# Reading the interface of a CsgH minibinder

The target is CsgH, a chaperone of curli-like amyloid fiber formation from Rhodocyclales: MKSVGDYSMYVPWWGYALIMLLAGVGDAMAASSGVRVWAEVTRDGNRWTVAPHVAADAGRVLRYEMSTSKEGPSGRSSTRQGGRVVTQGDAARPLATVQIELGGHDHCKVAVRVLDGDVPVGDLSLQLPD

The starting binder is an 80-residue miniprotein: STKYSAKVKIKVSGKDLKIDLEVEVNGKKDSLTLPNDLDIFEYAEVVFELPSGGKYVTFTFKFTYDKEKKTLTLKVEVKQ

A model of the two together, with the target as the first chain:
């Protein structure tokens, strides 16, 4: 939209509501949460190490849940773990690290969720190998 | 009937008392290293589903940490 006399396209209230709704849905989780979740992934042979971290403004009390789901020819295994973290601003808080043994035909899904009360404020998903 | 070997290893190492939990059933291992700040960690659950005659035998290892008592508790359940 770039026409000179096109103020009616900018002025309609539903246009603002639509933009705010789309930004509110996607950007509200990213922007309003202020929570960053990531993981360091390393490999030594068949052993994969996943080390999740969380960072947010200092003094927030958050909960985390981490799950792994490993599937392979000889069976299945999974883990779930959780706890409570008090954030320290830019200083990342390391969470529990998992070590996962994967054979040639095994694969594993890893998920981390961070919650403020019951509200999801950050997440991470990855698959191994890769 | 099929025999199963289940092992749990708790290793404490280094000057900062790093705690590693390792769970093994029939040679399959999963492990985790607890956070440097143990007040972060509350629980872990490790589940192995092993095939047995068209069904699964499920081993569940439940770890809970009580930060007030500084106690790590393990419960093991087996289900067919």
């Amino acid at each position: 939209m770039k026409s000179v006399g096109d103020y009616s396209m900018y002025v309609p209230w539903w246009g603002y509501a639509l933009i705010m709704l789309l930004a509110g849905v996607g950007d509200a989780m990213a922007a309003s949460s202020g929570v960053r979740v990531w993981a360091e992934v390393t490999r030594d042979g068949n052993r994969w190490t996943v080390a999740p971290h969380v960072a947010a403004d200092a003094g927030r009390v958050l909960r985390y849940e981490m799950s792994t789901s490993k599937e392979g020819p000889s069976g299945r295994s999974s883990t779930r773990q959780g706890g409570r973290v008090v954030t320290q601003g830019d200083a990342a808080r390391p969470l529990a690290t998992v070590q996962i043994e994967l054979g040639g035909h095994d694969h594993c899904k890893v998920a981390v969720r961070v919650l403020d009360g019951d509200v999801p404020v950050g997440d991470l998903s990855l698959q191994l190998p890769d | 009937s099929t025999k199963y070997s289940a092992k749990v290893k708790i290793k404490v190492s280094g000057k900062d008392l790093k705690i590693d939990l390792e769970v093994e059933v029939n040679g399959k291992k999963d492990s985790l290293t607890l956070p440097n700040d143990l007040d972060i960690f509350e629980y872990a659950e490790v589940v192995f589903e092993l095939p047995s005659g068209g069904k699964y035998v499920t081993f569940t290892f439940k770890f809970t940490y009580d930060k007030e008592k500084k106690t790590l508790t393990l419960k093991v359940e087996v289900k067919q």

The site centers on two target strands. The binder's strand 4 pairs backbone to backbone with the target's R76 to G82, while its strand 3 runs along the target's T97 to Q99. All structures and binding outcomes here come from computational prediction, not measurement. Each design makes swaps in the reference, the best binder so far.

## The two pairing strands

Does S31→T + A44→S reduce binding? S31 hydrogen-bonds to the target's Q99, including through the backbone, and A44 grazes the target's R80 and Q81.

Yes, predicted binding falls. The binder repositions and S44 settles against the target's Q81, but T31 keeps only the backbone bond. The lost hydrogen bond may matter, though neither swap is tested alone.

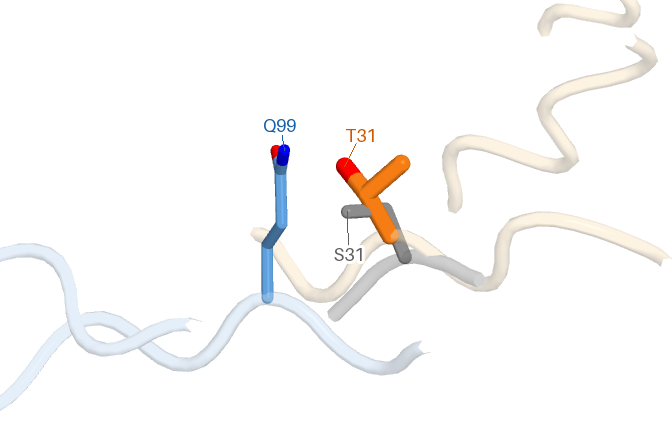
S31→T near the target's Q99, with the old binder overlaid on the new pose, the old side chain gray, the new one orange and target residues blue. Only one of the repeated predictions is pictured each time, with dashes for its possible hydrogen bonds; the text counts only contacts that most of the models share.

Should you prioritize Y43→E? The tyrosine lies across the target's R80, Q81 and G82, and shares a backbone bond with G82.

No, predicted binding drops. E43 holds only the backbone bond, so the ring's broad contact probably contributes in this pose.

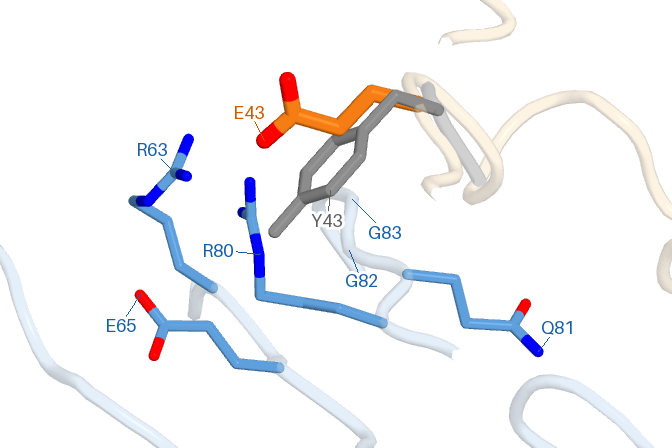
Y43→E beside the target's R80, Q81 and G82.

Is it true that E42→H + F48→S would impair recognition? E42 forms a salt bridge with the target's R63, bonds to its G82 backbone and touches its G83. F48 rests on the target's S77.

True, predicted recognition is far poorer. Both new residues only skim the target. Losing a charge pair, a backbone bond and an aromatic contact together likely explains the fall.

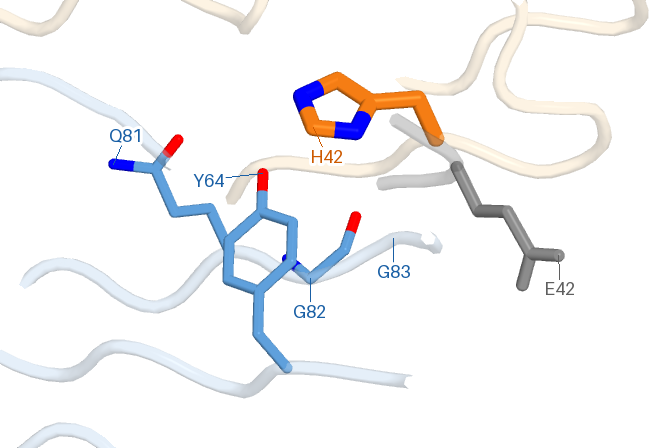
E42→H near the target's G82 and G83, with the old binder overlaid on the new pose.

## The loop and strand 4

Does I40→M reduce binding? This loop residue nestles against the target's Y64 and V85 and bonds to its R84 backbone.

No, predicted binding holds. M40 keeps the bond and the V85 contact, trading the target's Y64 for its R84 and L95. The patch seems to accept either hydrophobic shape. The reference stays as it is.

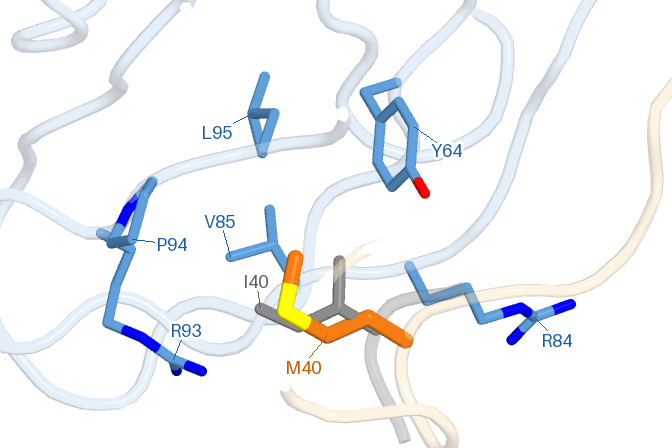
I40→M among the target's Y64, R84, V85 and L95.

Is Y43→S + V47→T worth prioritizing? Y43 covers the target's R80 to G82, and V47 pairs with its S78 backbone.

No, binding is expected to fall. Both backbone bonds survive, but serine cannot cover the surface the ring did, which is the likeliest cost.

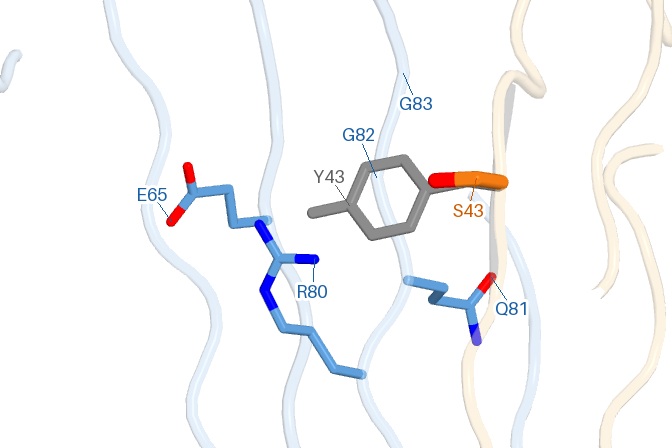
Y43→S beside the target's R80, Q81 and G82.

Would E42→L + E45→D impair recognition? E42 pairs with the target's R63 and E45 with its R80, each by a salt bridge.

It would, severely, in the prediction. D45 retains its bridge and both backbone bonds persist, but leucine has no charge to offer the target's R63. That loss may hurt in this pose, though aspartate, a poor strand former, could share the blame.

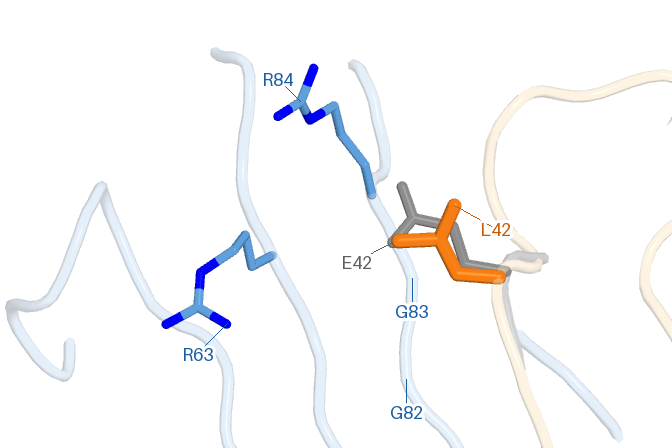
E42→L near the target's R63, G82 and G83.

Does T33→S + Y43→S weaken binding? T33 pairs with the target's T97 backbone, and Y43 lies over its R80 to G82.

Yes, the modelled binding is weaker. Both serines keep their backbone bonds, but the binder moves and its S31 loses a hydrogen bond to the target's Q99. The missing ring is again a plausible cause.

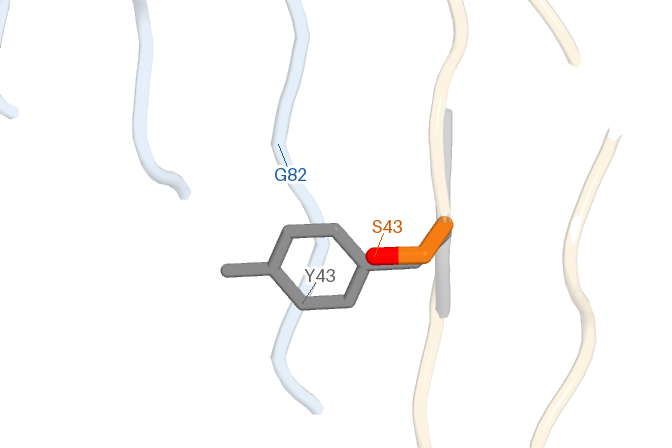
Y43→S at the target's G82, with the old binder overlaid on the new pose.

## Opposite the target's S74 to G82

Should you prioritize V47→Q? Valine meets the target only through a backbone bond to S78.

Yes, predicted binding rises, and this becomes the reference. Q47 makes the same bond, but strand 3 slides. The binder's T33 replaces S31 as backbone partner to the target's Q99, and the binder's L32 reaches the target's T79. The gain may come from this new alignment, though the contacts do not show why glutamine prompts it.

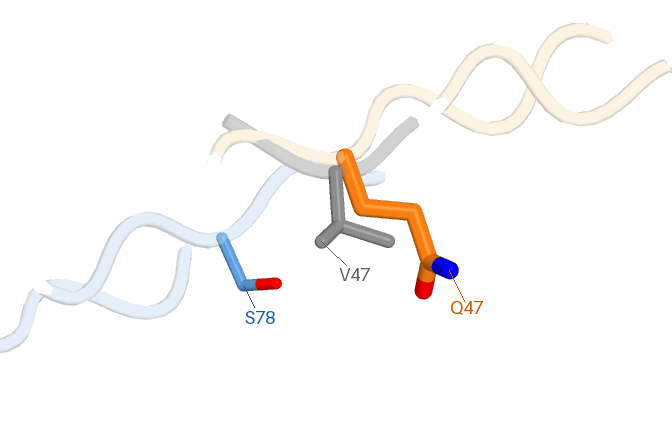
V47→Q opposite the target's S78.

Is it true that K28→H + Y43→R would impair recognition? K28 now has no lasting target contact, while Y43 covers the target's R80 to G82 and hydrogen-bonds to its R80.

True, predicted recognition falls sharply. H28 touches the target's S74, but R43 keeps only its backbone bond, and the binder's L32 and T33 lose their recent gains. Beyond removing the ring, arginine may be unwelcome near the target's own arginines.

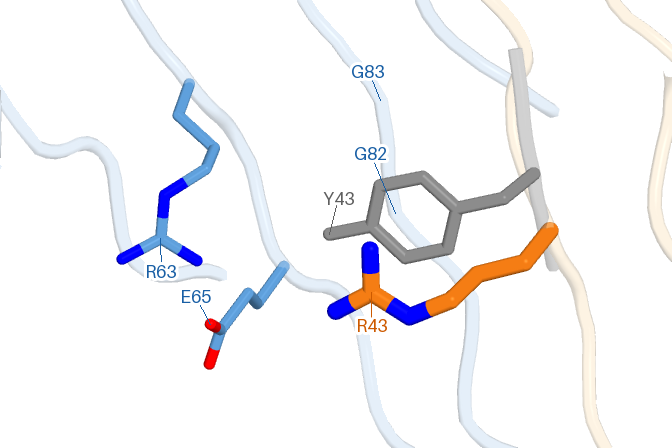
Y43→R near the target's R63, E65 and G82, with the old binder overlaid on the new pose.

Does Q47→I + S52→A reduce binding? Q47 pairs with the target's S78 backbone, and S52 makes no steady contact.

No, predicted binding increases, and both swaps enter the reference. Their own contacts are unchanged, but as the binder resettles, its E42 forms a salt bridge with the target's R84 and its Y56 meets the target's R76. Isoleucine's preference for strands might help, although the two swaps cannot be separated.

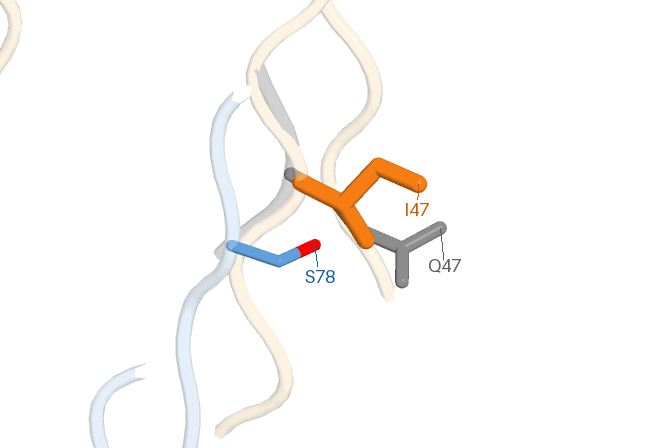
Q47→I opposite the target's S78.

Should Y43→K + E45→I be a priority? Y43 rests on the target's Q81 and G82, and E45 forms a salt bridge with its R80.

No, computed binding declines. The backbone bonds remain and I45 leans on the target's R80, but the ring contact and charge pair vanish. A more positive strand probably suits this arginine-rich surface poorly.

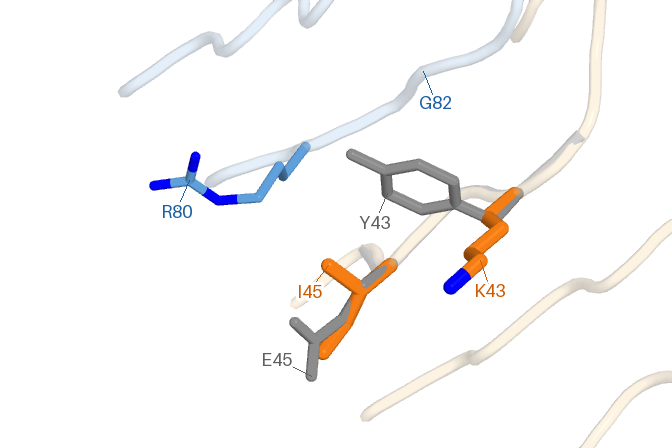
Y43→K + E45→I beside the target's R80 and G82, with the old binder overlaid on the new pose.

## The loop and its flanking strands

Would I40→V + L50→M impair recognition? I40 now touches the target's Y64, R84, V85 and L95, while L50 brushes its S74.

Yes, predicted recognition suffers. Both residues keep the same partners, so the contacts do not explain it. Valine may simply fill the patch less fully than isoleucine or methionine.

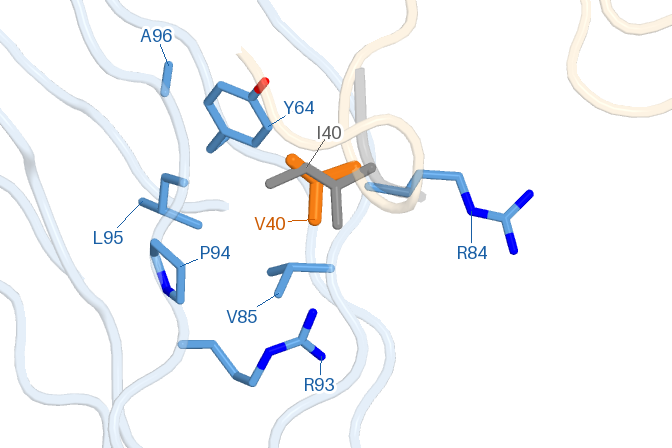
I40→V among the target's Y64, R84, V85 and L95.

Does D37→P + E42→P reduce binding? D37 forms a salt bridge with the target's R93. E42 forms one with its R84 and bonds to its G82 backbone.

Yes, predicted binding drops steeply. All of those interactions disappear, and the binder's I40 loses its backbone bond to the target's R84. Proline has neither a charge nor a backbone NH, so it probably disrupts strand pairing as well as the salt bridges.

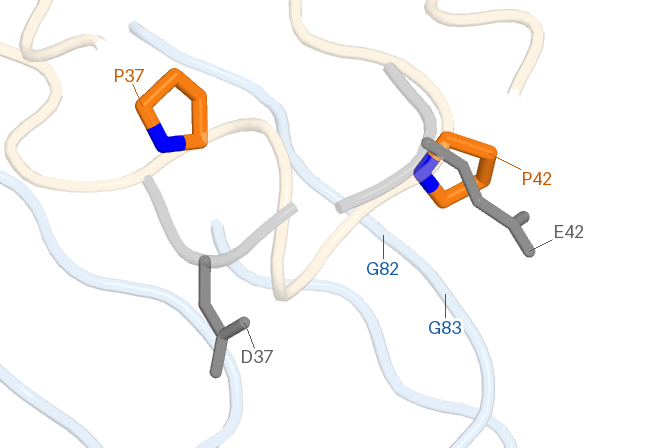
D37→P + E42→P, with the target's G82 and G83 drawn and the old binder overlaid on the new pose.

Should you prioritize P35→I + Y43→S? P35 sits against the target's T97 and Q99, and Y43 against its Q81 and G82.

Yes, predicted binding rises, and the pair joins the reference. S43 keeps only its backbone bond, while I35 touches the target's T97 and gains a backbone bond to it. Serine at 43 accompanied losses earlier, so the likely benefit is the NH that replacing proline frees, though that swap is not tested alone.

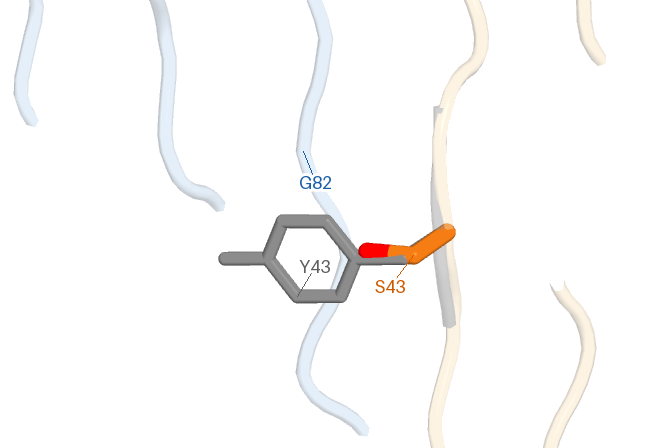
Y43→S at the target's G82, with the old binder overlaid on the new pose.

Is it true that E45→L + P51→S would impair recognition? E45 now holds the target's R80 only by the backbone, and P51 touches its S74.

Not true, predicted recognition stays steady. L45 keeps its bond, and S51 gains a backbone bond to the target's S74, while the binder's L32 leaves the target's V98. With no salt bridge left to lose, position 45 seems tolerant. Neither swap is kept.

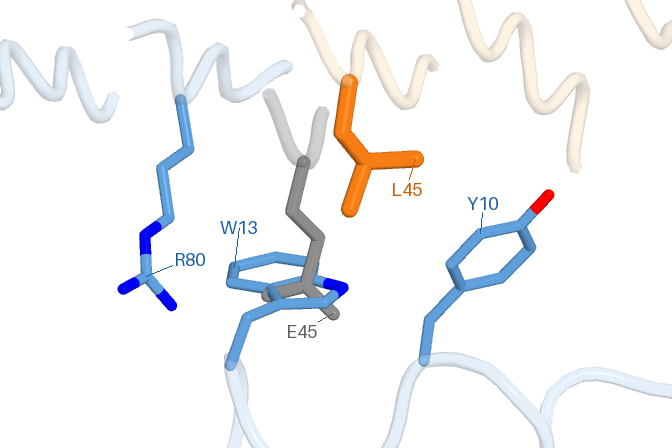
E45→L near the target's Y10, W13 and R80.

Does L17→I + E42→M reduce binding? L17 has no steady target contact. E42 bonds to the target's G82 backbone and touches its G83 and R84.

No, predicted binding holds, and the reference is unchanged. I17 stays clear of the target, and M42 keeps all but the R84 contact. E42 forms no salt bridge in this pose, which may be why its charge is now dispensable.

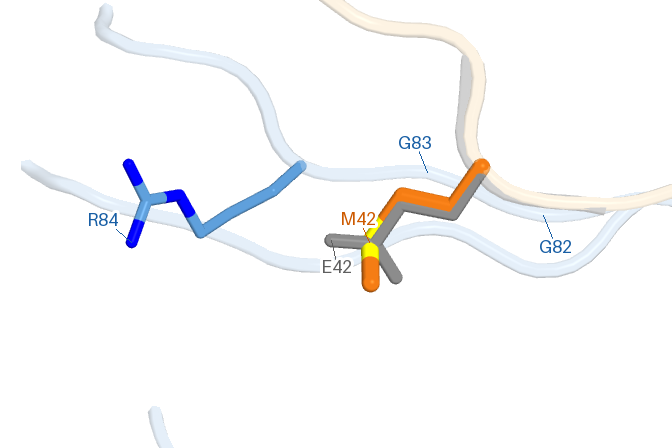
E42→M beside the target's G82, G83 and R84.

## What the target wants

The best design carries P35→I + Y43→S + V47→I + S52→A and is predicted to bind far better than the start, with a confidently modelled interface: STKYSAKVKIKVSGKDLKIDLEVEVNGKKDSLTLINDLDIFESAEVIFELPAGGKYVTFTFKFTYDKEKKTLTLKVEVKQ

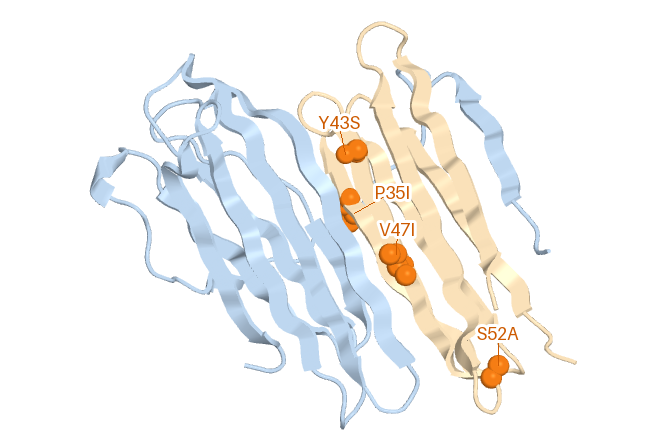
The final complex, with the target pale blue, the binder pale orange and side chains that differ from the start as orange spheres.

Above all, the predictions favor continuous backbone pairing. Binder positions 42, 43, 45, 47 and 49 run along the target's G82 to R76, while 33 and 35 pair with its Q99 and T97. Isoleucine suits 35 and 47, and proline is best avoided where a backbone NH is needed.

Hydrophobic side chains fill in around the pairing. The binder's L32 and L34 meet the target's V98, and its V46 and F48 meet the target's T79 and S77. Position 40 favors isoleucine or methionine against the target's V85. The binder's acidic D30, D37 and E49 complement the target's K70, R93 and R76, respectively.

Other preferences depend on the pose. Glutamate at 42 and 45 looks worth keeping wherever it forms a salt bridge, and replaceable otherwise. At 43, the predictions favor tyrosine unless a gain elsewhere offsets its loss, and designs with a charged residue there consistently fare worse.